Our target is a MobA-like NTP transferase domain-containing protein from Clostridium, with this sequence: MLKNSCININAIILAAGNSSRFNGNKLLSIYNEKPLAMHIIEKSFEVGFKEIILVTQYNELKEMLKDKDIKIIRNCMSNKGISYSIKLGLKECRNCDGVMFLVCDQPYISYKTMKDLIEIFKENPDRIISSKYCGKLRNPNIFPKKYFKELLELNGDMGGKSIILNDLDNVLEYEIKNELEVLDIDTKEDLNKINTLI

We start from this 80-residue minibinder: MARFIYLPIGGRMISLKELFKKARELYREKYAGTEENTPDGLNAFLVRVYVDFYLFMSKNPDSPNPAKDFEKIAKKILSE

In silico complex, binder last:
Amino acid sequence: MLKNSCININAIILAAGNSSRFNGNKLLSIYNEKPLAMHIIEKSFEVGFKEIILVTQYNELKEMLKDKDIKIIRNCMSNKGISYSIKLGLKECRNCDGVMFLVCDQPYISYKTMKDLIEIFKENPDRIISSKYCGKLRNPNIFPKKYFKELLELNGDMGGKSIILNDLDNVLEYEIKNELEVLDIDTKEDLNKINTLI
Amino acid sequence: MARFIYLPIGGRMISLKELFKKARELYREKYAGTEENTPDGLNAFLVRVYVDFYLFMSKNPDSPNPAKDFEKIAKKILSE
Repeated sequence: MLKNSCININAIILAAGNSSRFNGNKLLSIYNEKPLAMHIIEKSFEVGFKEIILVTQYNELKEMLKDKDIKIIRNCMSNKGISYSIKLGLKECRNCDGVMFLVCDQPYISYKTMKDLIEIFKENPDRIISSKYCGKLRNPNIFPKKYFKELLELNGDMGGKSIILNDLDNVLEYEIKNELEVLDIDTKEDLNKINTLI
Repeated sequence: MARFIYLPIGGRMISLKELFKKARELYREKYAGTEENTPDGLNAFLVRVYVDFYLFMSKNPDSPNPAKDFEKIAKKILSE
């Protein structure tokens, strides 16, 4: 079976901006014995993306990752909203058929989920592949190249969800079964909980 | 599964739970009774210790006692 059909998928990892509810550097805060952002970043190296692009304001991430196979794009304009981070990441994508957007406040998104999304996209390279849990859209999502112009035209706090909701007929949904995978770390209480994966 | 609490540096698995426990003790002992002894101050310290330790181990994968290296890094940061 020819698994590599010349379909190349980049990852764009969004690690810029602060949660107002957290009051601090949430993505750098130690969670399960490493910075919160490092959970999804480290998993992404094992997935098989063509290129991995990290959009971040944090020099600490740049320092730790400078010798890794990851492209780091600085975003110091967090007040411009998530659309600006998306634009910065997309401008670094060359010769790819699609992009998966990853957020760092979902540390439990599994390696299997990311690989399953990629396999579905390889079979459906003109469709959006959207994660779903209990009837609600979730990250991660894969957007085909034909949506890149629309992504570049987003403004403010608009993310890819608005595109998905406006073109549902071209969306394939992937059901996440494990609630832990869609857990967001949003507050200091969330951060301080001890989670075991036994 | 418990292996998620270990960091693979230089081909070794190191228990970060115990290392961070010690770092927290050092911080709280240093700043007992002061305004620096806050959750935010502690977290900033732990992040810096983690980053410096990560970089140290990347350059020194065969270090014979990573727990001592971690503690030395934590103490150095506290002395600044």

The site combines a target loop, carrying S29, I30, E33, K34 and P35, with helical residues including L28, E60, E63 and M64. The binder's first strand and first helix gather around target E33, while its second helix lies across I30, P35 and M64. The structures and the effect of each sequence change are inferred by computation, not measured. We build each mutant on the best design so far, the incumbent.

We begin with V47H and Y54I, both in the binder's second helix. V47 rests against target L28 and I30, and Y54 against M64. The pair is predicted to destabilize the complex severely. No reliable pose emerges, so we can only infer that polar histidine suits the hydrophobic patch poorly, or that isoleucine lacks tyrosine's reach.

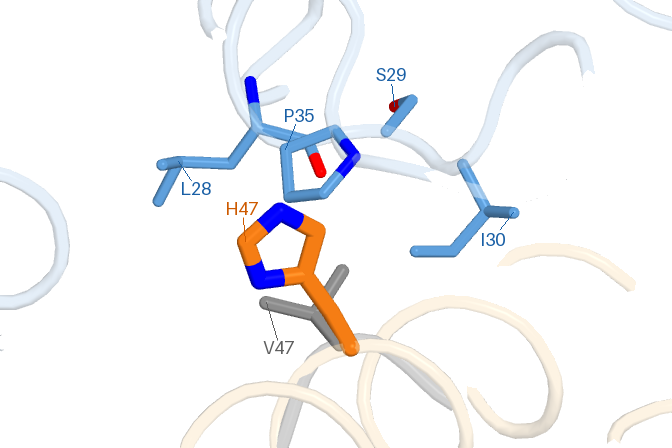
V47H laid onto the incumbent's pose near target L28, I30 and P35, with the old side chain gray, the new one orange and target residues blue. In every panel, a dashed line is a polar contact in that particular model; the text follows the consensus of the predictions, so the two can differ.

Next come I5Y in the binder's strand and L16R in its first helix. Both original residues lean on target E33. This form is expected to perform far worse than the incumbent, and its placement is uncertain. Arginine beside glutamate sounds attractive, but either larger side chain may crowd the loop.

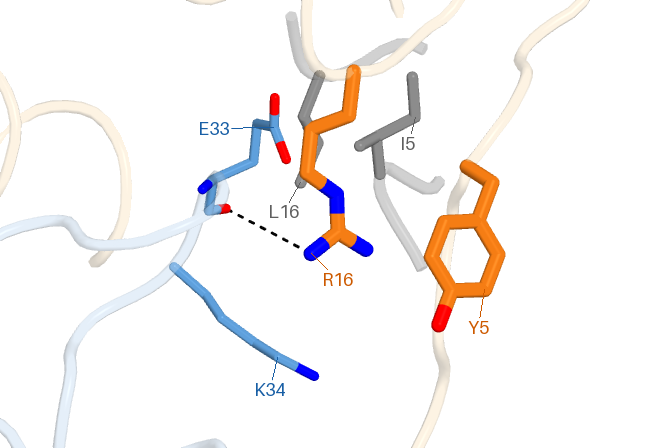
L16R and I5Y beside target E33 and K34.

Now we pair I5G, which removes a side chain touching target E33, with V51F, where the second helix meets target E60 and M64. Carrying these, the binder is predicted to attach less firmly, and it finds no convincing position. Glycine might loosen the strand, or phenylalanine might be too large for the valine's space.

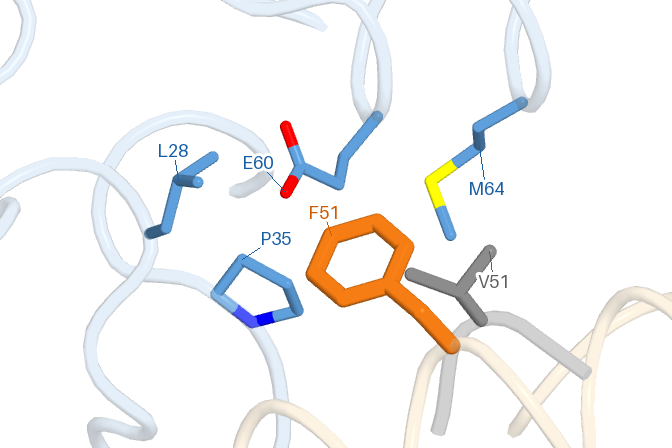
V51F among target L28, P35, E60 and M64.

What about L16W alone, replacing the leucine that lies against target E33? The computed outcome is a loss of engagement. We have no dependable contacts to inspect, but crowding would fit both this tryptophan and the earlier arginine.

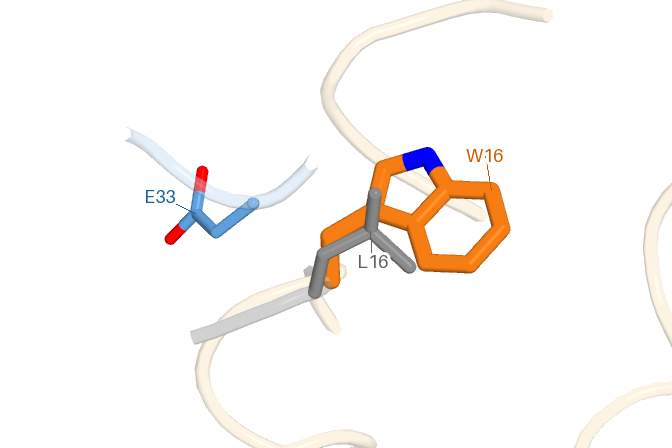
L16W next to target E33.

Take F20N with A44K. F20, in the first helix, sits against target I30 and E33, while A44, in the second, has no lasting contact. Relative to the incumbent, predicted binding improves, and we carry both forward. N20 hydrogen-bonds to the backbone and side chain of E33, whereas K44 finds no steady partner. Elsewhere, binder Y6 gains a backbone hydrogen bond to target K34, L16 also meets K34, and P8 reaches E42, although V47 leaves target L28 and Y50 leaves I30. A small amide plausibly matches the loop's polar groups better than a phenyl ring does, but we cannot separate its effect from the lysine's.

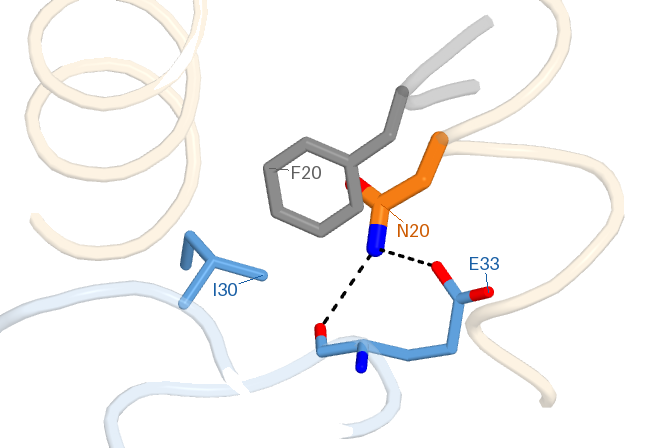
F20N with target I30 and E33.

Our next mutant combines Y6E and N20R, at the residues that hydrogen-bond to target K34 and E33, respectively. With these adopted, the binder is expected to bind far more loosely. No clear pose appears. Arginine may be too long to reproduce asparagine's bonds, and glutamate brings negative charge toward an already acidic surface.

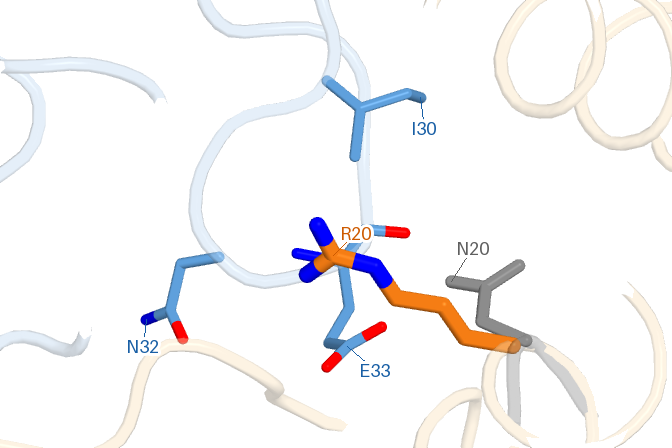
N20R laid onto the incumbent's pose, with target I30, N32 and E33.

Back in the second helix, consider N43Q and Y54M. Binder N43 touches target S29 and hydrogen-bonds to the backbone of I30, while Y54 now lies against M38, M64 and K68. The modelled complex is greatly destabilized, with no settled arrangement. Glutamine's extra carbon could misplace the amide, and methionine gives up a broad aromatic face.

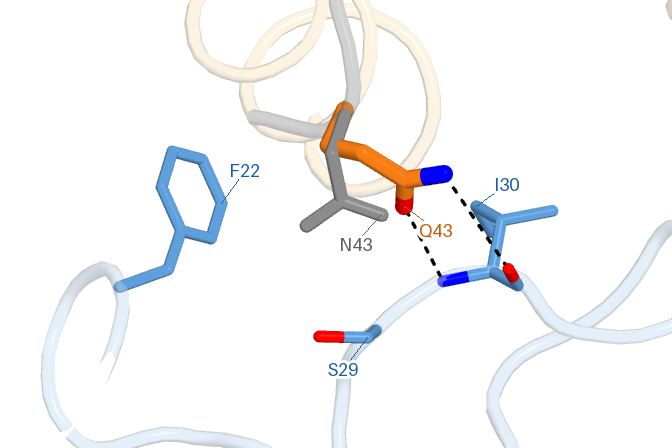
N43Q near target F22, S29 and I30.

Here is a single replacement, I5S, where the isoleucine touches target N32 and E33. The serine form is predicted to perform better than the incumbent, and takes its place. S5 still meets E33 and gains no new partner, so the contacts alone don't explain the improvement. Perhaps a small, neutral, polar side chain is easier to accommodate against this polar loop.

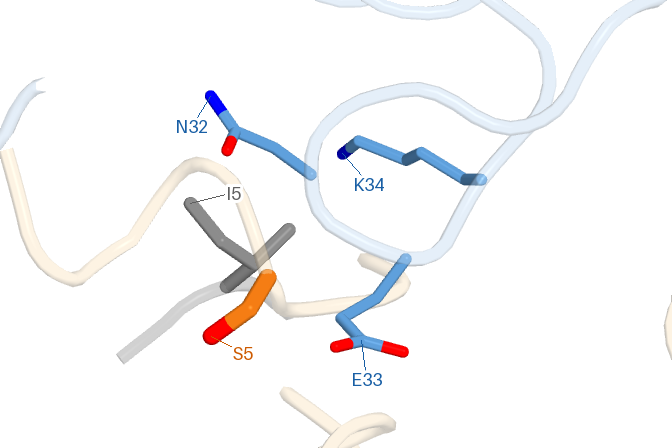
I5S alongside target N32, E33 and K34.

Now consider F4P and L55I. F4, in the loop before the binder's strand, contacts target N32, H39, K43 and Y108, while L55, in the second helix, only grazes E63 and M64. With this pair, the binder is expected to attach more firmly, so we keep both. P4 merely brushes N32, but I55 settles against E63 and M64. Binder R3 also reaches target Y108, while Y50 loses a contact with M38. Proline may steady the loop, or branched isoleucine may fit the target helix more snugly.

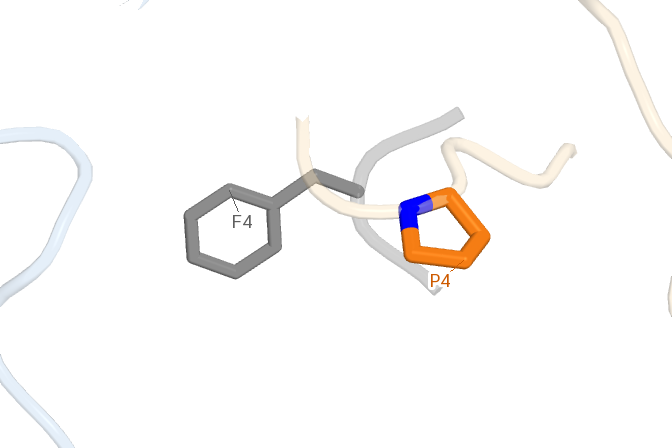
F4P with the old binder laid onto the new pose and no target residue close enough to draw.

Then come R3S, K17R and E36K together. Binder R3 makes a backbone hydrogen bond to target N32 and touches Y108, K17 skims E33, and E36, in a loop, has no regular partner. The predicted outcome is improved engagement, and all three join the incumbent. S3 keeps the backbone bond but gives up Y108, R17 still only skims E33, and K36 remains unengaged. These contacts offer no explanation, though a more positive binder might suit the site's glutamates.

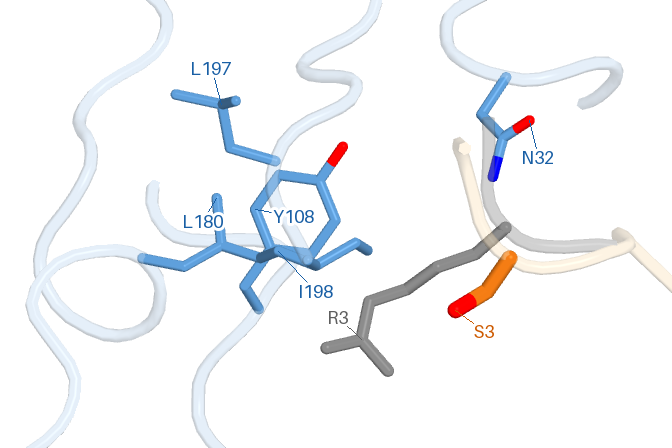
R3S with target N32, Y108, L180, L197 and I198.

We turn to P8E and V51E. P8, on the strand, rests on target E42, and V51 on E60 and M64. Against the incumbent, computed binding deteriorates sharply, leaving no trustworthy pose. Each replacement puts a carboxylate near a target glutamate, so repulsion is a reasonable guess.

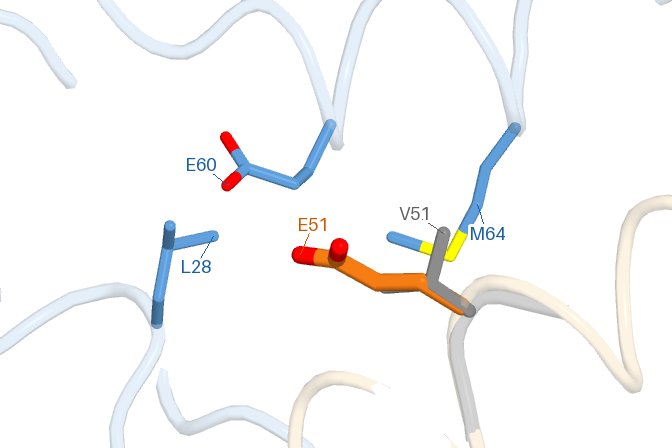
V51E laid onto the incumbent's pose, near target L28, E60 and M64.

The next mutant carries S5W, I9D and D40W. In the incumbent, S5 touches target N32 and E33 and hydrogen-bonds to the N32 backbone, I9 brushes K68, and D40 forms a salt bridge with K188. Once these are in, the binder is predicted to bind more loosely. The pose shifts: W5 and D9 hold no steady contact, and W40 only grazes target N23 and S29. Binder R17 moves against E33, but the backbone bonds from S3 and Y6 disappear, as does P8's contact with E42. Disturbing the strand and removing the salt bridge could both contribute.

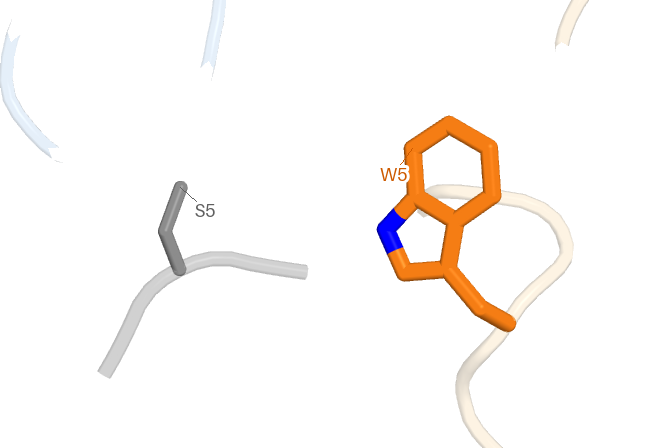
S5W with the old binder laid onto the new pose and no target residue within drawing distance.

Now take R24E and Y50F. R24, in the first helix, forms a salt bridge with target E33. Y50 nestles against K34, P35 and M64 and hydrogen-bonds to E42. The prediction is a strongly destabilized complex, with no well-defined pose. Reversing the charge probably repels E33, and phenylalanine lacks the hydroxyl for bonding to E42, but we cannot tell which matters more.

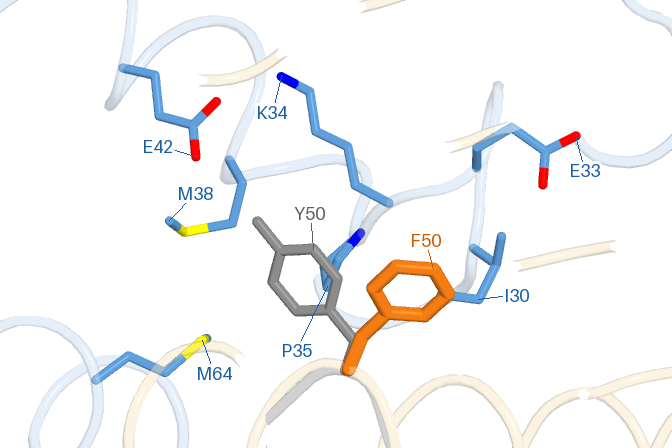
Y50F laid onto the incumbent's pose, among target residues including K34, P35, E42 and M64.

With N43D alone, we swap amide for acid at the binder residue that touches target S29 and bonds to the I30 backbone. This form is computed to perform worse than the incumbent. Yet D43 keeps those contacts and adds a hydrogen bond to S29. Farther away, binder Y50 gains target M38 and S3 loses its bond to N32. The local contacts don't account for the loss; the cost of partly burying a charge might.

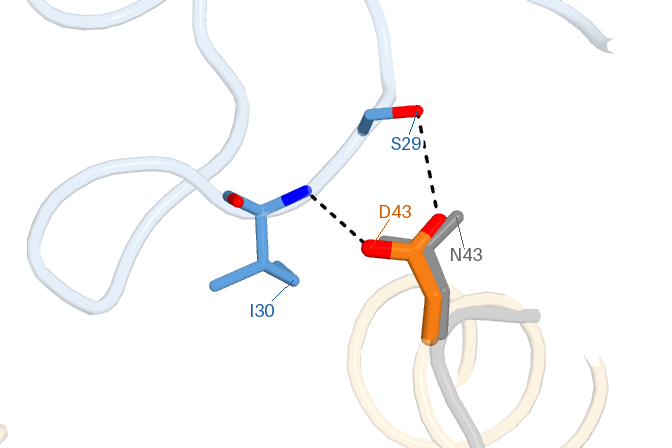
N43D beside target S29 and I30.

Next is S5D, replacing the serine that sits against target N32 and E33 and bonds to the N32 backbone. Carrying it, the binder is expected to attach less firmly. D5 retains only the E33 contact, and binder S3 also loses its bond to N32, although P4 gains a backbone bond to target K34 and Y50 reaches M38. Since aspartate is fairly small, its charge beside E33 is the likelier problem.

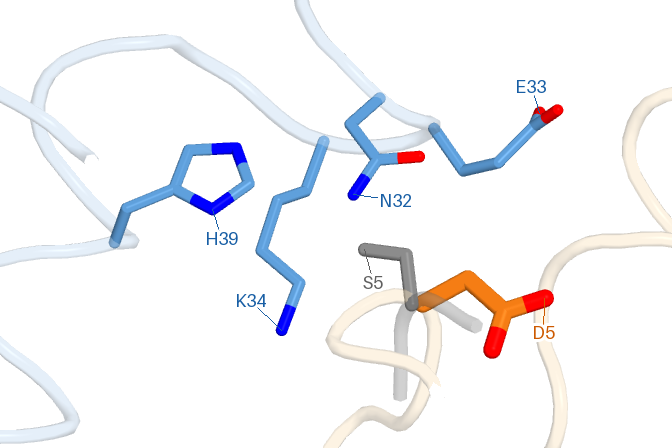
S5D with target N32, E33, K34 and H39.

Consider N20H together with Y54F. N20 bonds to the backbone and side chain of target E33, and Y54 lies across M38, M64 and K68. The modelled outcome is a large loss of engagement, without a credible pose. Histidine may not match the amide's geometry, or the tyrosine hydroxyl may matter even though it shows no hydrogen bond to the target.

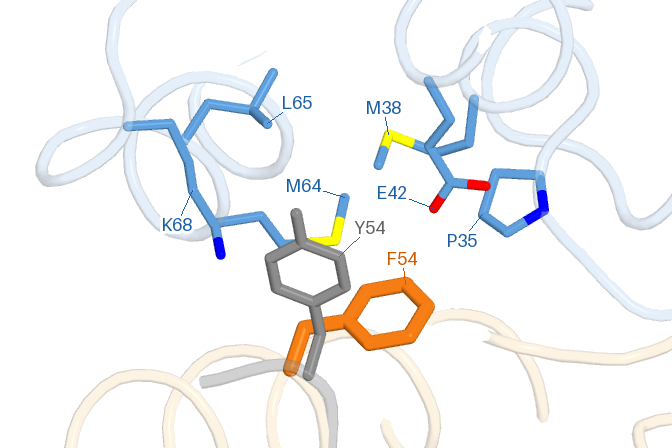
Y54F laid onto the incumbent's pose, with target residues including M38, E42, M64 and K68.

We move to M1L and I55F. The binder's M1 lightly touches target L197 and I198, and I55 sits on E63 and M64. Relative to the incumbent, predicted binding deteriorates. L1 has no stable contact, and F55 lies against target F45, L65 and K68 in a shifted pose. Binder R17, N43 and V47 gain contacts with E33, the L28 backbone and P35, respectively, but Y6 loses target K34, P8 loses E42, and N43 loses S29. The larger ring may find room only by pulling the strand out of place.

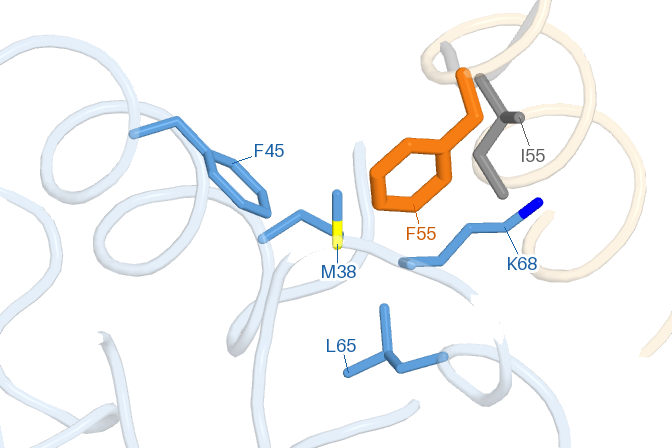
I55F with the old binder laid onto the new pose, near target M38, F45, L65 and K68.

Now try M1R with P8H, where M1 skims target L197 and I198 and P8 rests on E42. With these adopted, the binder is predicted to bind about as before, and the incumbent stays. R1 finds no steady partner and H8 just brushes E42, which suggests that both positions have some latitude.

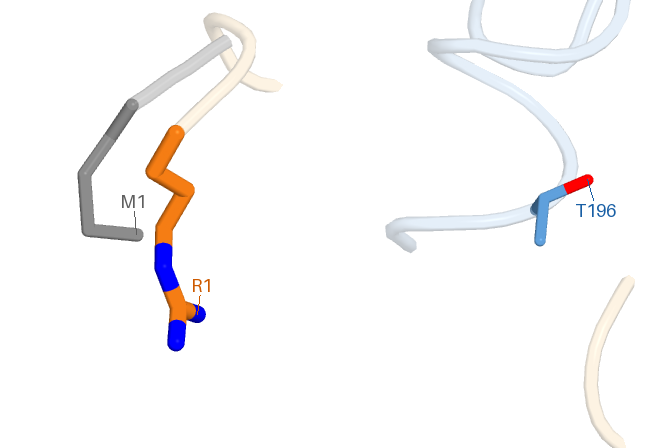
M1R near target T196.

Our best design therefore carries R3S, F4P, I5S, K17R, F20N, E36K, A44K and L55I. It has a well-defined modelled interface and is predicted to bind far better than the starting design. Here is its sequence: MASPSYLPIGGRMISLRELNKKARELYREKYAGTEKNTPDGLNKFLVRVYVDFYIFMSKNPDSPNPAKDFEKIAKKILSE

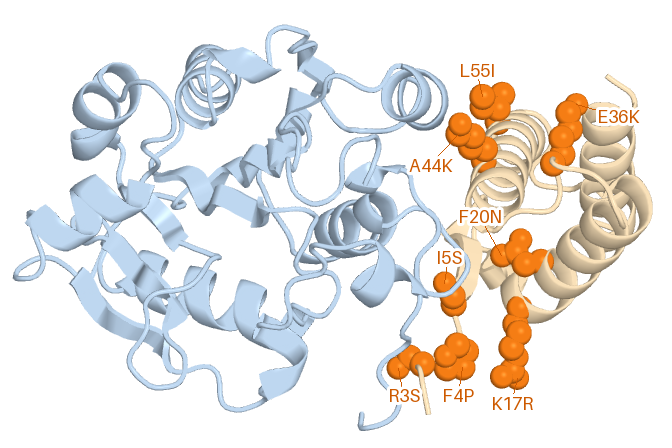
The whole final complex, with the target pale blue, the binder pale orange and the side chains that differ from the start shown as orange spheres.

So what does this target want? Along its N32 to K34 loop, the predictions favor a close polar fit: backbone hydrogen bonds from binder positions 3 and 6, a small neutral serine at 5, and asparagine at 20 and arginine at 24 to engage target E33, with leucine at 16 alongside.

Across target I30, P35 and M64, they favor a largely hydrophobic helix face, with L46, compact branched side chains at 47, 51 and 55, and tyrosines at 50 and 54, the first bonding to target E42. Binder N43 adds a neutral amide for the I30 backbone, and D40 pairs with target K188.

The clearest things to avoid, because each is tested alone, are aspartate at binder position 5 or 43 and tryptophan at 16. More tentatively, since the replacements come in combinations, the predictions disfavor new acids facing target E33, E42 or E60, bulky rings at 5, 51 or 55, and even conservative changes to N20 or the two helix tyrosines.